# Designing a minibinder against a DUF3630 protein

The surface covered by the binder lay on a DUF3630 domain-containing protein from Gammaproteobacteria. It comprised a largely hydrophobic helical face near the C-terminus, an adjoining β-strand and the N-terminal tip.

Target sequence: MAEKALFHQVHMKNGHKSWWDVVPAQSAKHAAACFQNNDIAVINVDCLGWCLVELAWDGNNVVFRANTDVCDCYFEPGVLGYDFLMNYFQVAVGEIMESVRESYDY

Starting minibinder, 88 residues: VSGENEMTLHELLDAMPPEERRRIIRKLMESIESGDGEAFLEVQSELAKAFMRIMNADPKKDYVLIRVRPSKRGKELVQELVLELRAQ

In silico complex, binder last:
């Protein structure tokens, strides 16, 4: 599906606390790598499949938005996954701009 | 016209004044070439503002979604950027 990215639900723990979060990534291994460090252990990664990704503009702010089966996700600068989605969009728009340049340069 | 509440990037660029169109195209190309994410989002905001203006939309009632969509150009599969109004 064109406008979609692959999303994962990553289950984590540190000591006795456990939680999960959602991140776009190429694979389960990449998703786990986003969170794993000295203090955080990844317990499991569930693939959520290809989810629609959009930019939402509310008059002041632009954020990346995705609806997944487990939650609606928003990605701002500094949020994990933002750089993945930014690269996704910039590459896609760059390809689109080749057609735009031809339309207005010739 | 794509639909009642949406436009493609090409449709939006065609609907704006030539000076505005040239400026936006230049900014968008520069943001992509530099990899500057802030500049890229600023141009997306400019596109959304122009879209709201051209659609005569009410920012108190609507917001803008921008997405990449597959399309056909003749028999060739391409991508297009689409702006859509959504009720708040």
């Amino acid at each position: 599906m064109a406008e979609k990215a692959l999303f994962h639900q990553v289950h984590m723990k540190n000591g006795h606390k456990s939680w999960w979060d959602v991140v776009p990534a190429q694979s389960a291994k990449h998703a786990a790598a986003c969170f794993q460090n000295n203090d955080i252990a990844v317990i499991n990664v569930d693939c959520l499949g290809w989810c629609l990704v959009e930019l939402a503009w509310d008059g002041n702010n632009v954020v990346f938005r995705a609806n997944t089966d487990v939650c609606d996700c928003y990605f701002e600068p500094g949020v994990l996954g933002y750089d993945f989605l930014m690269n996704y969009f910039q590459v896609a728009v760059g390809e689109i701009m080749e057609s735009v340049r031809e339309s207005y340069d010739y | 016209v794509s639909g009642e509440n949406e436009m493609t990037l090409h449709e939006l660029l065609d609907a704006m004044p030539p000076e505005e169109r040239r400026r936006i195209i230049r900014k968008l190309m520069e943001s992509i070439e530099s990899g500057d994410g802030e500049a890229f989002l600023e141009v997306q905001s400019e596109l959304a503002k122009a879209f709201m203006r051209i659609m005569n939309a009410d920012p108190k009632k609507d917001y803008v979604l921008i997405r990449v969509r597959p399309s056909k150009r003749g028999k060739e599969l391409v991508q297009e950027l689409v702006l859509e109004l959504r009720a708040q």

Binder helices 1 and 2 lay against target residues Val93 to Tyr104. Helix 3 reached target Phe89 and Trp57, while strand 2 paired with the target's strand.

All structures and effects described here came from a structural model and remain unverified predictions. Each mutant was built from, and compared with, the best design so far, called the reference.

## The helical face

Judged against the starting design, the Leu28→Met, Ser45→Asp mutant had a predicted hold neither firmer nor looser, and was not kept. Met28 covered target Val93 and Met97 just as leucine had. Asp45 hydrogen-bonded to target Trp57, which serine had only grazed, without evident benefit.

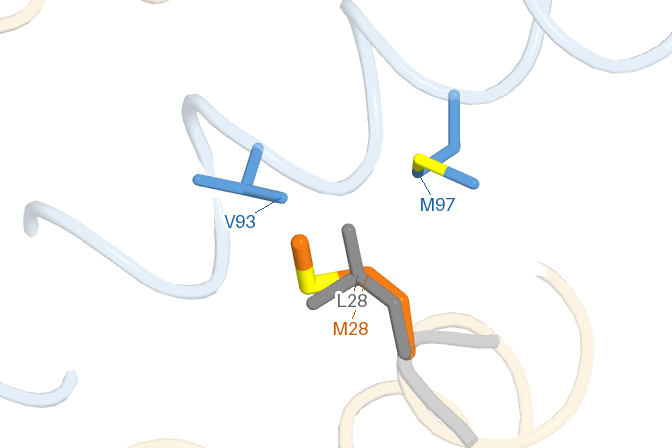
Leu28→Met beside target Val93 and Met97, with the old side chain gray, the new one orange and target residues blue. Only one of the repeated predictions is pictured each time, with dashes for its possible hydrogen bonds; the text follows the consensus of the predictions, so the two can differ.

Bearing Phe40→Leu and Ala48→Gly, the binder was predicted to bind far less strongly, and no reliable pose emerged. Phe40 had rested on target Met86, Phe89, Gln90 and Val93, and Ala48 on Trp57. Both changes removed nonpolar surface, and glycine may also have destabilized helix 3.

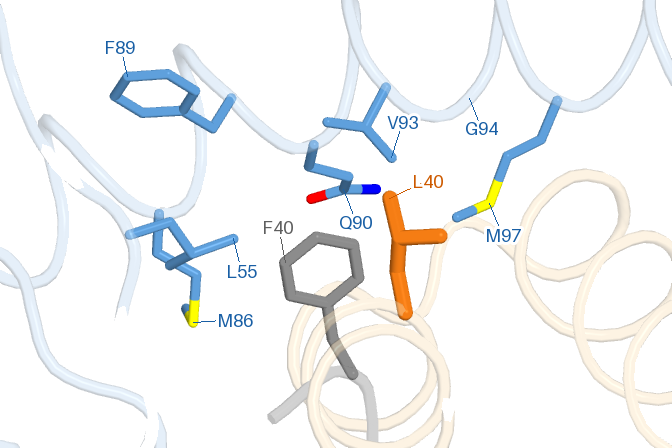
Phe40→Leu near target Met86, Phe89, Gln90 and Val93.

His10→Tyr with Gln79→Tyr seemed to help predicted binding, and this mutant became the reference. Histidine had lain on target Ser99 and Val100; Tyr10 hydrogen-bonded to their backbone and to Ser103, and reached Tyr104. On strand 3, Tyr79 kept glutamine's contact with target Ile96, added Met1 and Ala2, and hydrogen-bonded to the Ala2 backbone. Either ring could have supplied the gain.

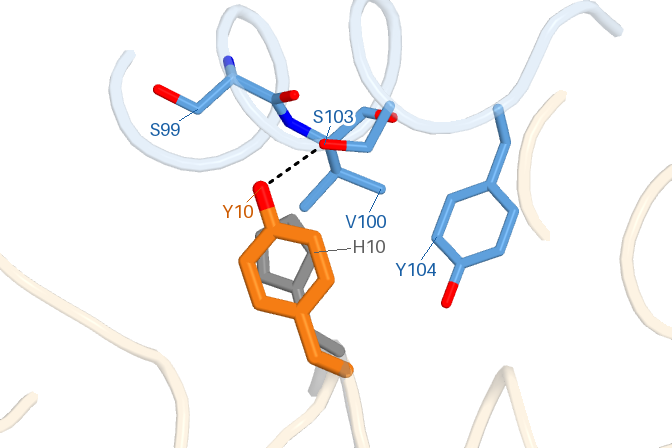
His10→Tyr with target Ser99, Val100, Ser103 and Tyr104.

The Met29→Ser, Tyr79→Pro mutant was expected to bind less avidly than the reference. Ser29 traded packing on target Met97 for a hydrogen bond to Arg101. Pro79 touched target Glu95 and Ile96 but no longer reached the N-terminus. Proline also lacks a backbone NH and generally suits strands poorly.

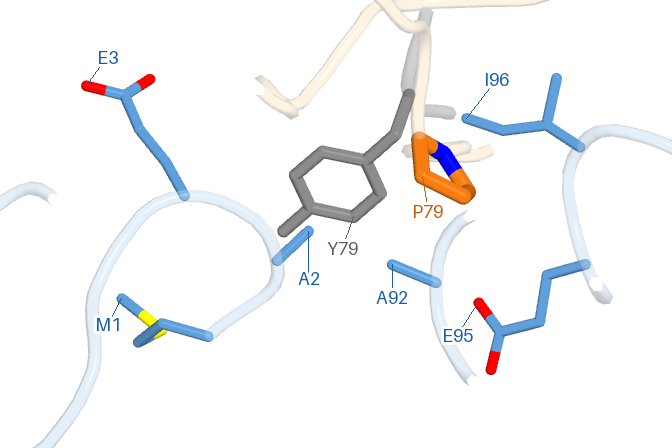
Tyr79→Pro near target Met1, Ala2, Glu95 and Ile96.

## The paired strands and their neighbors

With Asp14→Glu and Arg67→Asn, modelled binding deteriorated. On helix 1, Glu14 retained aspartate's packing and hydrogen bond with target Tyr104. Asn67 settled against target Glu54, which arginine had only brushed. Losing a positive charge near that glutamate may have mattered, although binder Tyr10 and Ser45 also lost hydrogen bonds.

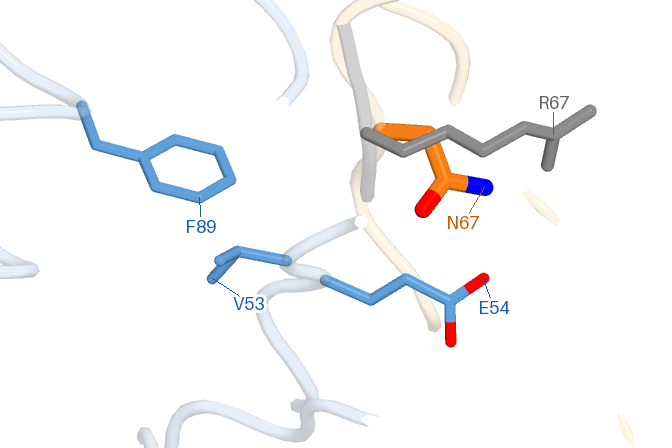
Arg67→Asn beside target Val53, Glu54 and Phe89.

The Leu9→Asn, Arg67→His mutant had a far looser predicted hold, with no dependable placement on the target. Leu9 had only skimmed target Met97 and Val100, and Arg67 was similarly peripheral, so contacts did not explain the size of the loss. A polar residue at position 9 might have disturbed the binder's own packing.

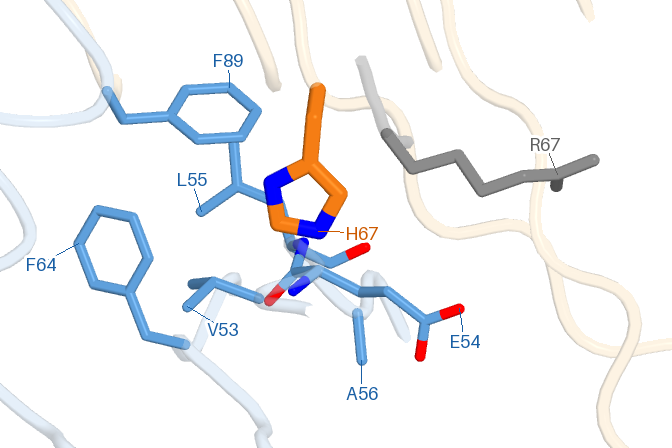
Arg67→His, laid onto the reference's pose, near target Val53, Glu54 and Phe89.

Carrying Val64→Ala and Ile66→Val, the binder was computed to bind much less strongly. The backbone hydrogen bonds to target Trp57 and Leu55 survived, and Val66 packed against Leu55 and Phe89. Ala64, however, lost valine's side-chain contact with Trp57. Strand pairing probably needed support from nonpolar bulk, and alanine also favors strands less than valine does.

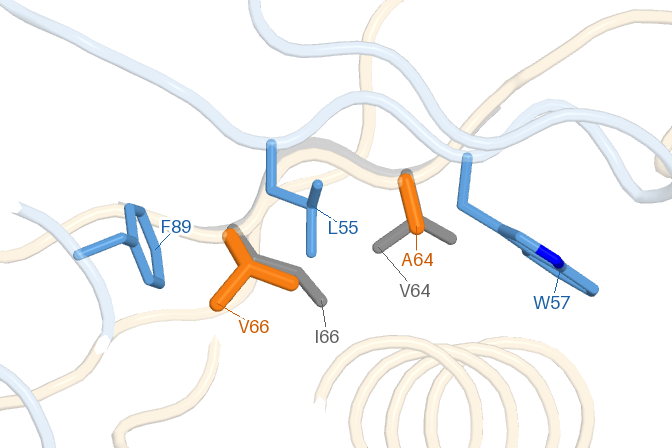
Val64→Ala and Ile66→Val with target Leu55, Trp57 and Phe89.

Arg22→Met with Leu65→Met appeared to hurt in the model. On helix 2, Met22 lay against target Tyr106 as arginine had. Met65 kept target Glu54 but lost Ala56, suggesting that branched leucine fitted the strand better. A new salt bridge from binder Arg86 to target Glu54 was not enough to compensate.

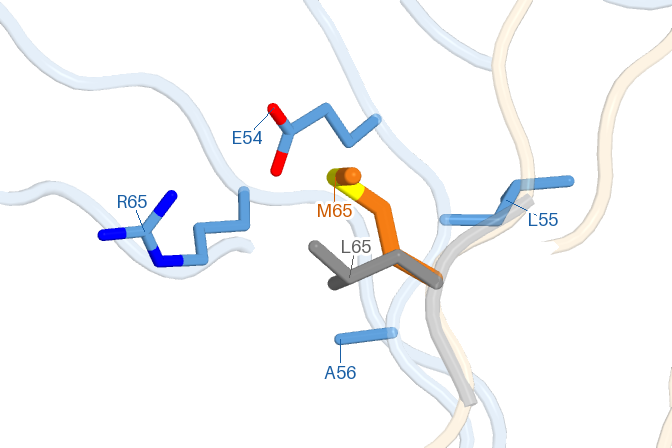
Leu65→Met near target Glu54, Ala56 and Arg65.

## The hydrophobic center and its rim

The Leu28→Ser, Gln44→Met mutant was expected to bind more avidly, and became the reference. Ser28 stayed on target Met97 but gave up Val93. Met44 kept glutamine's contact with target Leu55 and took over Val93. A flexible nonpolar chain plausibly suited this greasy site between strand and helix, though the changes were not tested separately.

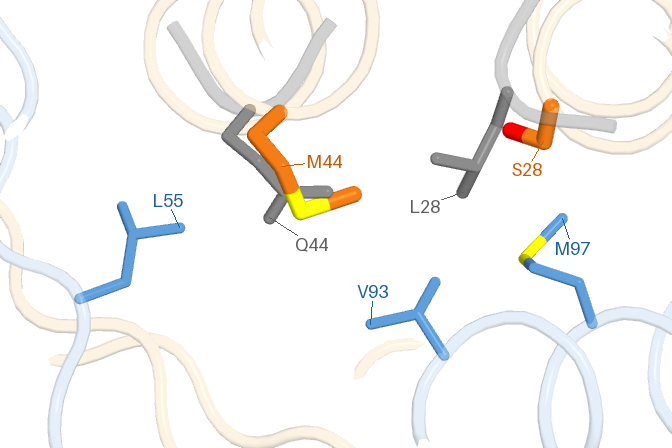
Gln44→Met and Leu28→Ser with target Leu55, Val93 and Met97.

With Tyr10→His and Glu76→Pro, predicted binding held steady, and the reference stayed. His10 kept target Val100 and made a backbone hydrogen bond with Tyr104, but lost tyrosine's bond to Ser103. Pro76 just grazed target Ser99, where glutamate had made no lasting contact. Tyrosine thus seemed dispensable at position 10.

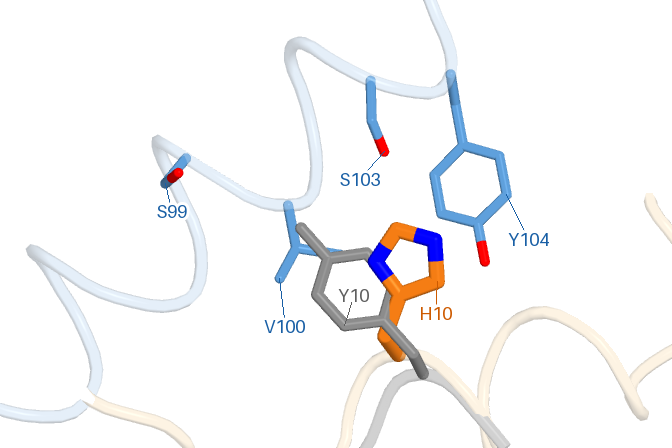
Tyr10→His beside target Val100, Ser103 and Tyr104.

The Ser28→Thr, Glu80→Lys mutant had a looser modelled hold. Thr28 touched target Met97 as serine had, and position 80 remained at the fringe of target Ile96. Binder Ile32 shifted from target Gly94 and Met97 toward Gln90 and Val93. These contacts offered no clear cause, and the charge reversal could have contributed.

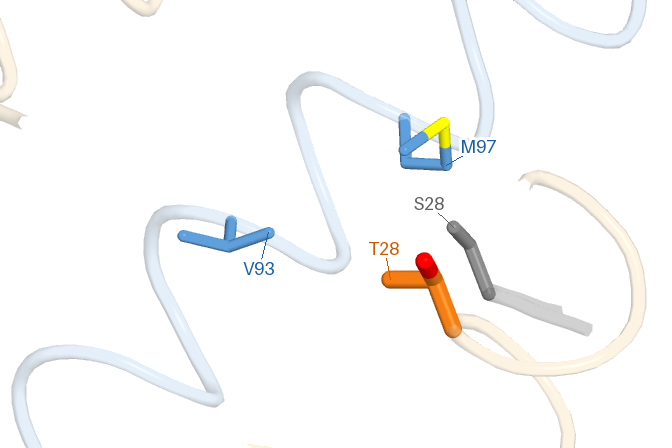
Ser28→Thr near target Val93 and Met97.

Bearing Asp36→Ile and Phe40→Leu, the binder was predicted to bind far less strongly. In the loop, Ile36 lost aspartate's slight touch on target Gln90. Leu40 retained target Gln90 and Val93 but fell short of Met86 and Phe89. Both mutants containing Leu40 fared very poorly, suggesting that this site needed the broad aromatic ring.

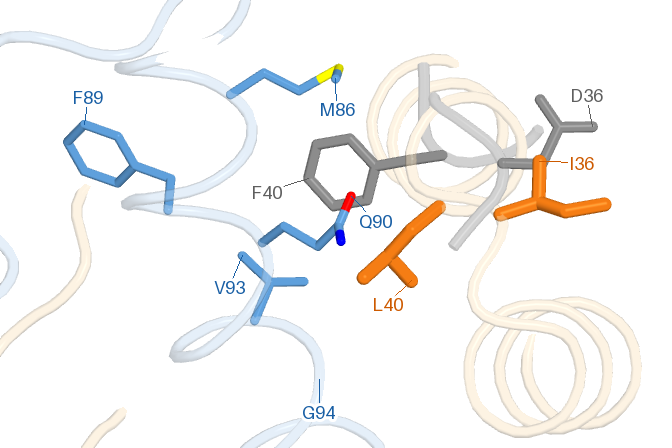
Phe40→Leu and Asp36→Ile with target Met86, Phe89, Gln90 and Val93.

Lys49→Met with Glu76→Asp seemed to do nothing to predicted affinity, and neither change was kept. Met49 rested on target Trp57 as lysine had, while position 76 still had no stable partner. Lysine's aliphatic stem had presumably served as well as methionine against the indole ring.

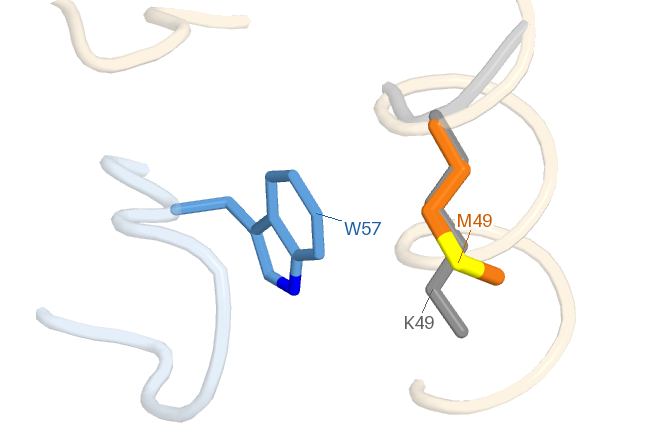
Lys49→Met against target Trp57.

## Between the strand and the target's N-terminus

The Leu65→Gln, Val68→Tyr mutant was expected to bind less avidly. Leucine had covered target Glu54, Ala56 and Arg65, whereas Gln65 made only glancing contacts. Tyr68 extended beyond valine's partners, target Ala2 and Glu3, to Phe89, Ala92 and Ile96. Its bulk may have displaced the binder, since Ile25 and Ile32 both left target Met97.

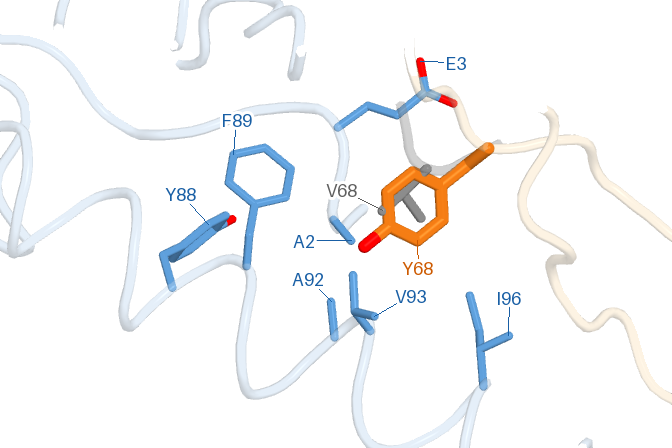
Val68→Tyr among target Ala2, Glu3, Phe89, Ala92 and Ile96.

With Met44→Ala and Tyr79→Ile, computed binding deteriorated sharply. Ala44 lost target Leu55 and Val93 and scarcely reached Val62, probably leaving a cavity. Ile79 kept target Ile96 but lost Ala2. The mutant had thus shortened both side chains still remaining from the earlier gains that had added reach.

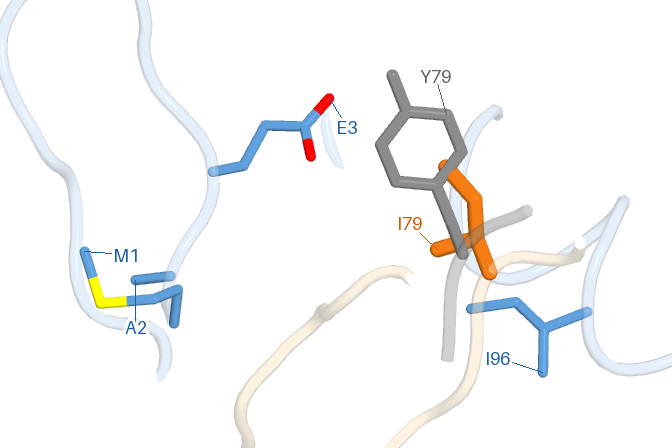
Tyr79→Ile near target Met1, Ala2 and Ile96.

The predicted hold of the Ala48→Val, Val68→Met mutant was looser. Val48 stayed on target Trp57. Met68 added target Leu55, Phe89 and Ile96, plus a backbone hydrogen bond with Glu3. As with tyrosine at this position, binder Ile25 and Ile32 lost target Met97, suggesting that extra bulk here cost packing elsewhere.

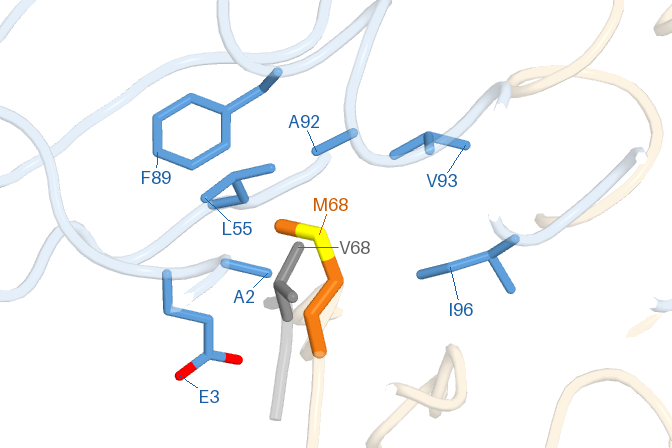
Val68→Met among target Glu3, Leu55, Phe89 and Ile96.

## The edges of the helix and strand

Carrying Ile32→Thr and Arg86→His, the binder had essentially unchanged predicted strength, and the reference stayed. Thr32 remained on target Gly94 but lost Met97. His86 removed a like-charge approach to target Arg65 and found no partner of its own. The effects may have been small or may have cancelled.

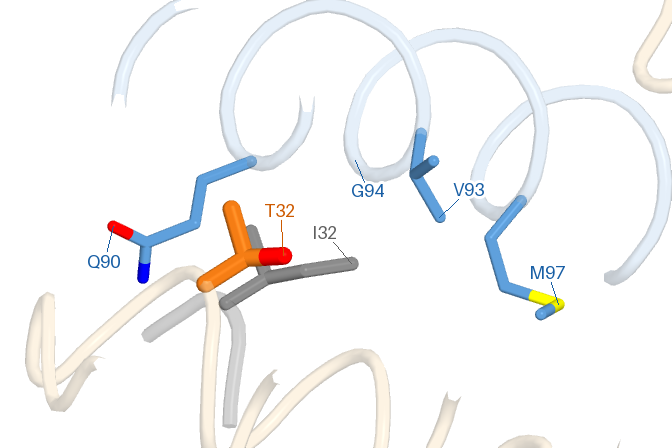
Ile32→Thr beside target Gly94 and Met97.

Tyr10→His, Lys49→Glu and Tyr63→Val together seemed to help modelled binding, and all were carried forward. His10 kept target Val100, Tyr104 and the hydrogen bond to Ser103, while binder Asp14 gained contact with Tyr104. Glu49 still lay on target Trp57. Val63 retained target Ala56 and Asp58 despite losing the hydrogen bond to Arg65. Because His10 had appeared in a neutral mutant, the gain perhaps came from Glu49 or strand-favoring Val63.

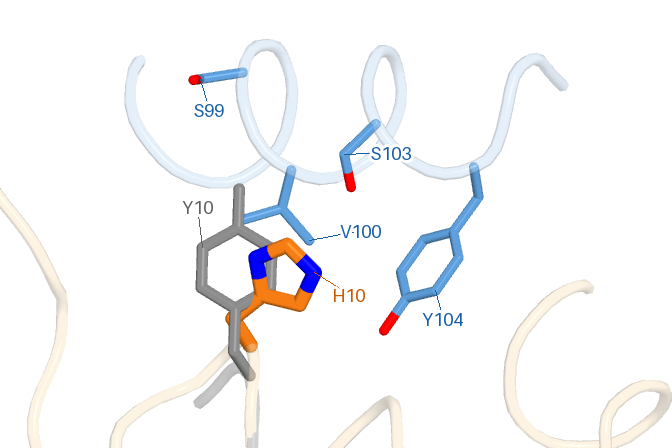
Tyr10→His with target Ser99, Val100, Ser103 and Tyr104.

The Ile32→Asp, Glu49→Ala mutant was expected to bind less avidly and was set aside. Isoleucine had packed against target Gln90 and Gly94, whereas Asp32 only brushed Gly94 and Arg101. Ala49 still touched target Trp57. Since threonine had been tolerated at position 32, a charge against this helix face was a plausible cause.

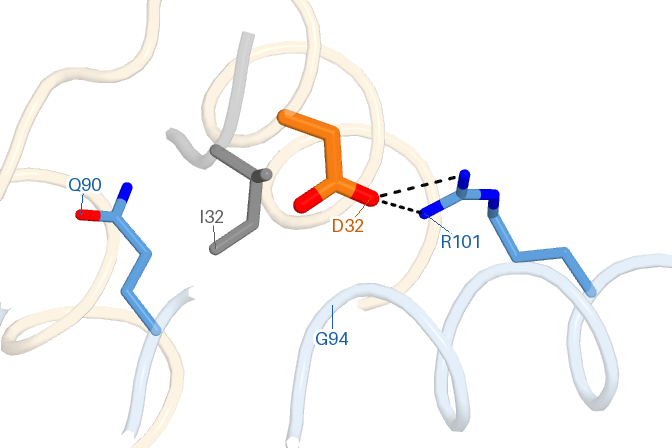
Ile32→Asp near target Gln90, Gly94 and Arg101.

## What the target wants from a binder

The best design was the Tyr10→His, Lys49→Glu, Tyr63→Val mutant. It differed from the start by Leu28→Ser, Gln44→Met, Lys49→Glu, Tyr63→Val and Gln79→Tyr, and was predicted to bind far better, with a confidently modelled interface.

Final sequence: VSGENEMTLHELLDAMPPEERRRIIRKSMESIESGDGEAFLEVMSELAEAFMRIMNADPKKDVVLIRVRPSKRGKELVYELVLELRAQ

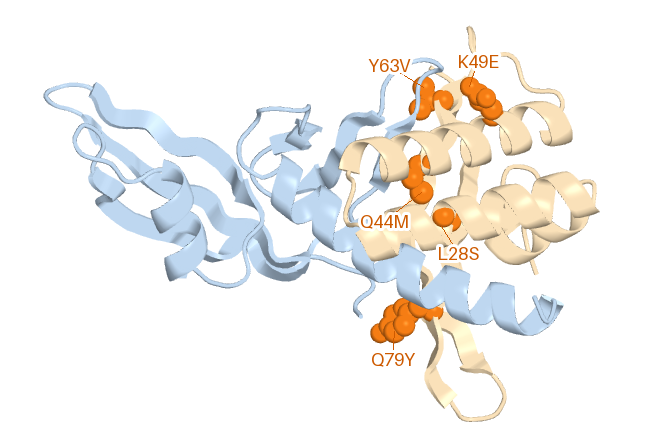
The final complex, with the target pale blue, the binder pale orange and side chains that differ from the start as orange spheres.

Although every mutant combined changes, the predictions favored a recognizable nonpolar center: binder Phe40 over target Met86 and Phe89, and Met44 spanning target Leu55 and Val93. Binder Tyr79 linked target Ile96 to the N-terminus. Along the target's strand, they favored backbone pairing supported by branched hydrophobic residues at binder positions 63 to 66, with Ala48 against target Trp57.

Near target Ser103 and Tyr104, a hydrogen-bonding ring, histidine or tyrosine, suited binder position 10. Position 49 accepted long side chains of differing charge, and position 32 an uncharged, branched one.

The predictions disfavored mutants that shrank binder positions 40, 44, 64 or 79, replaced Leu65 or Arg67, enlarged Val68, or put aspartate at position 32. Added contacts did not ensure better predicted binding, particularly when packing on target Met97 was lost along with them.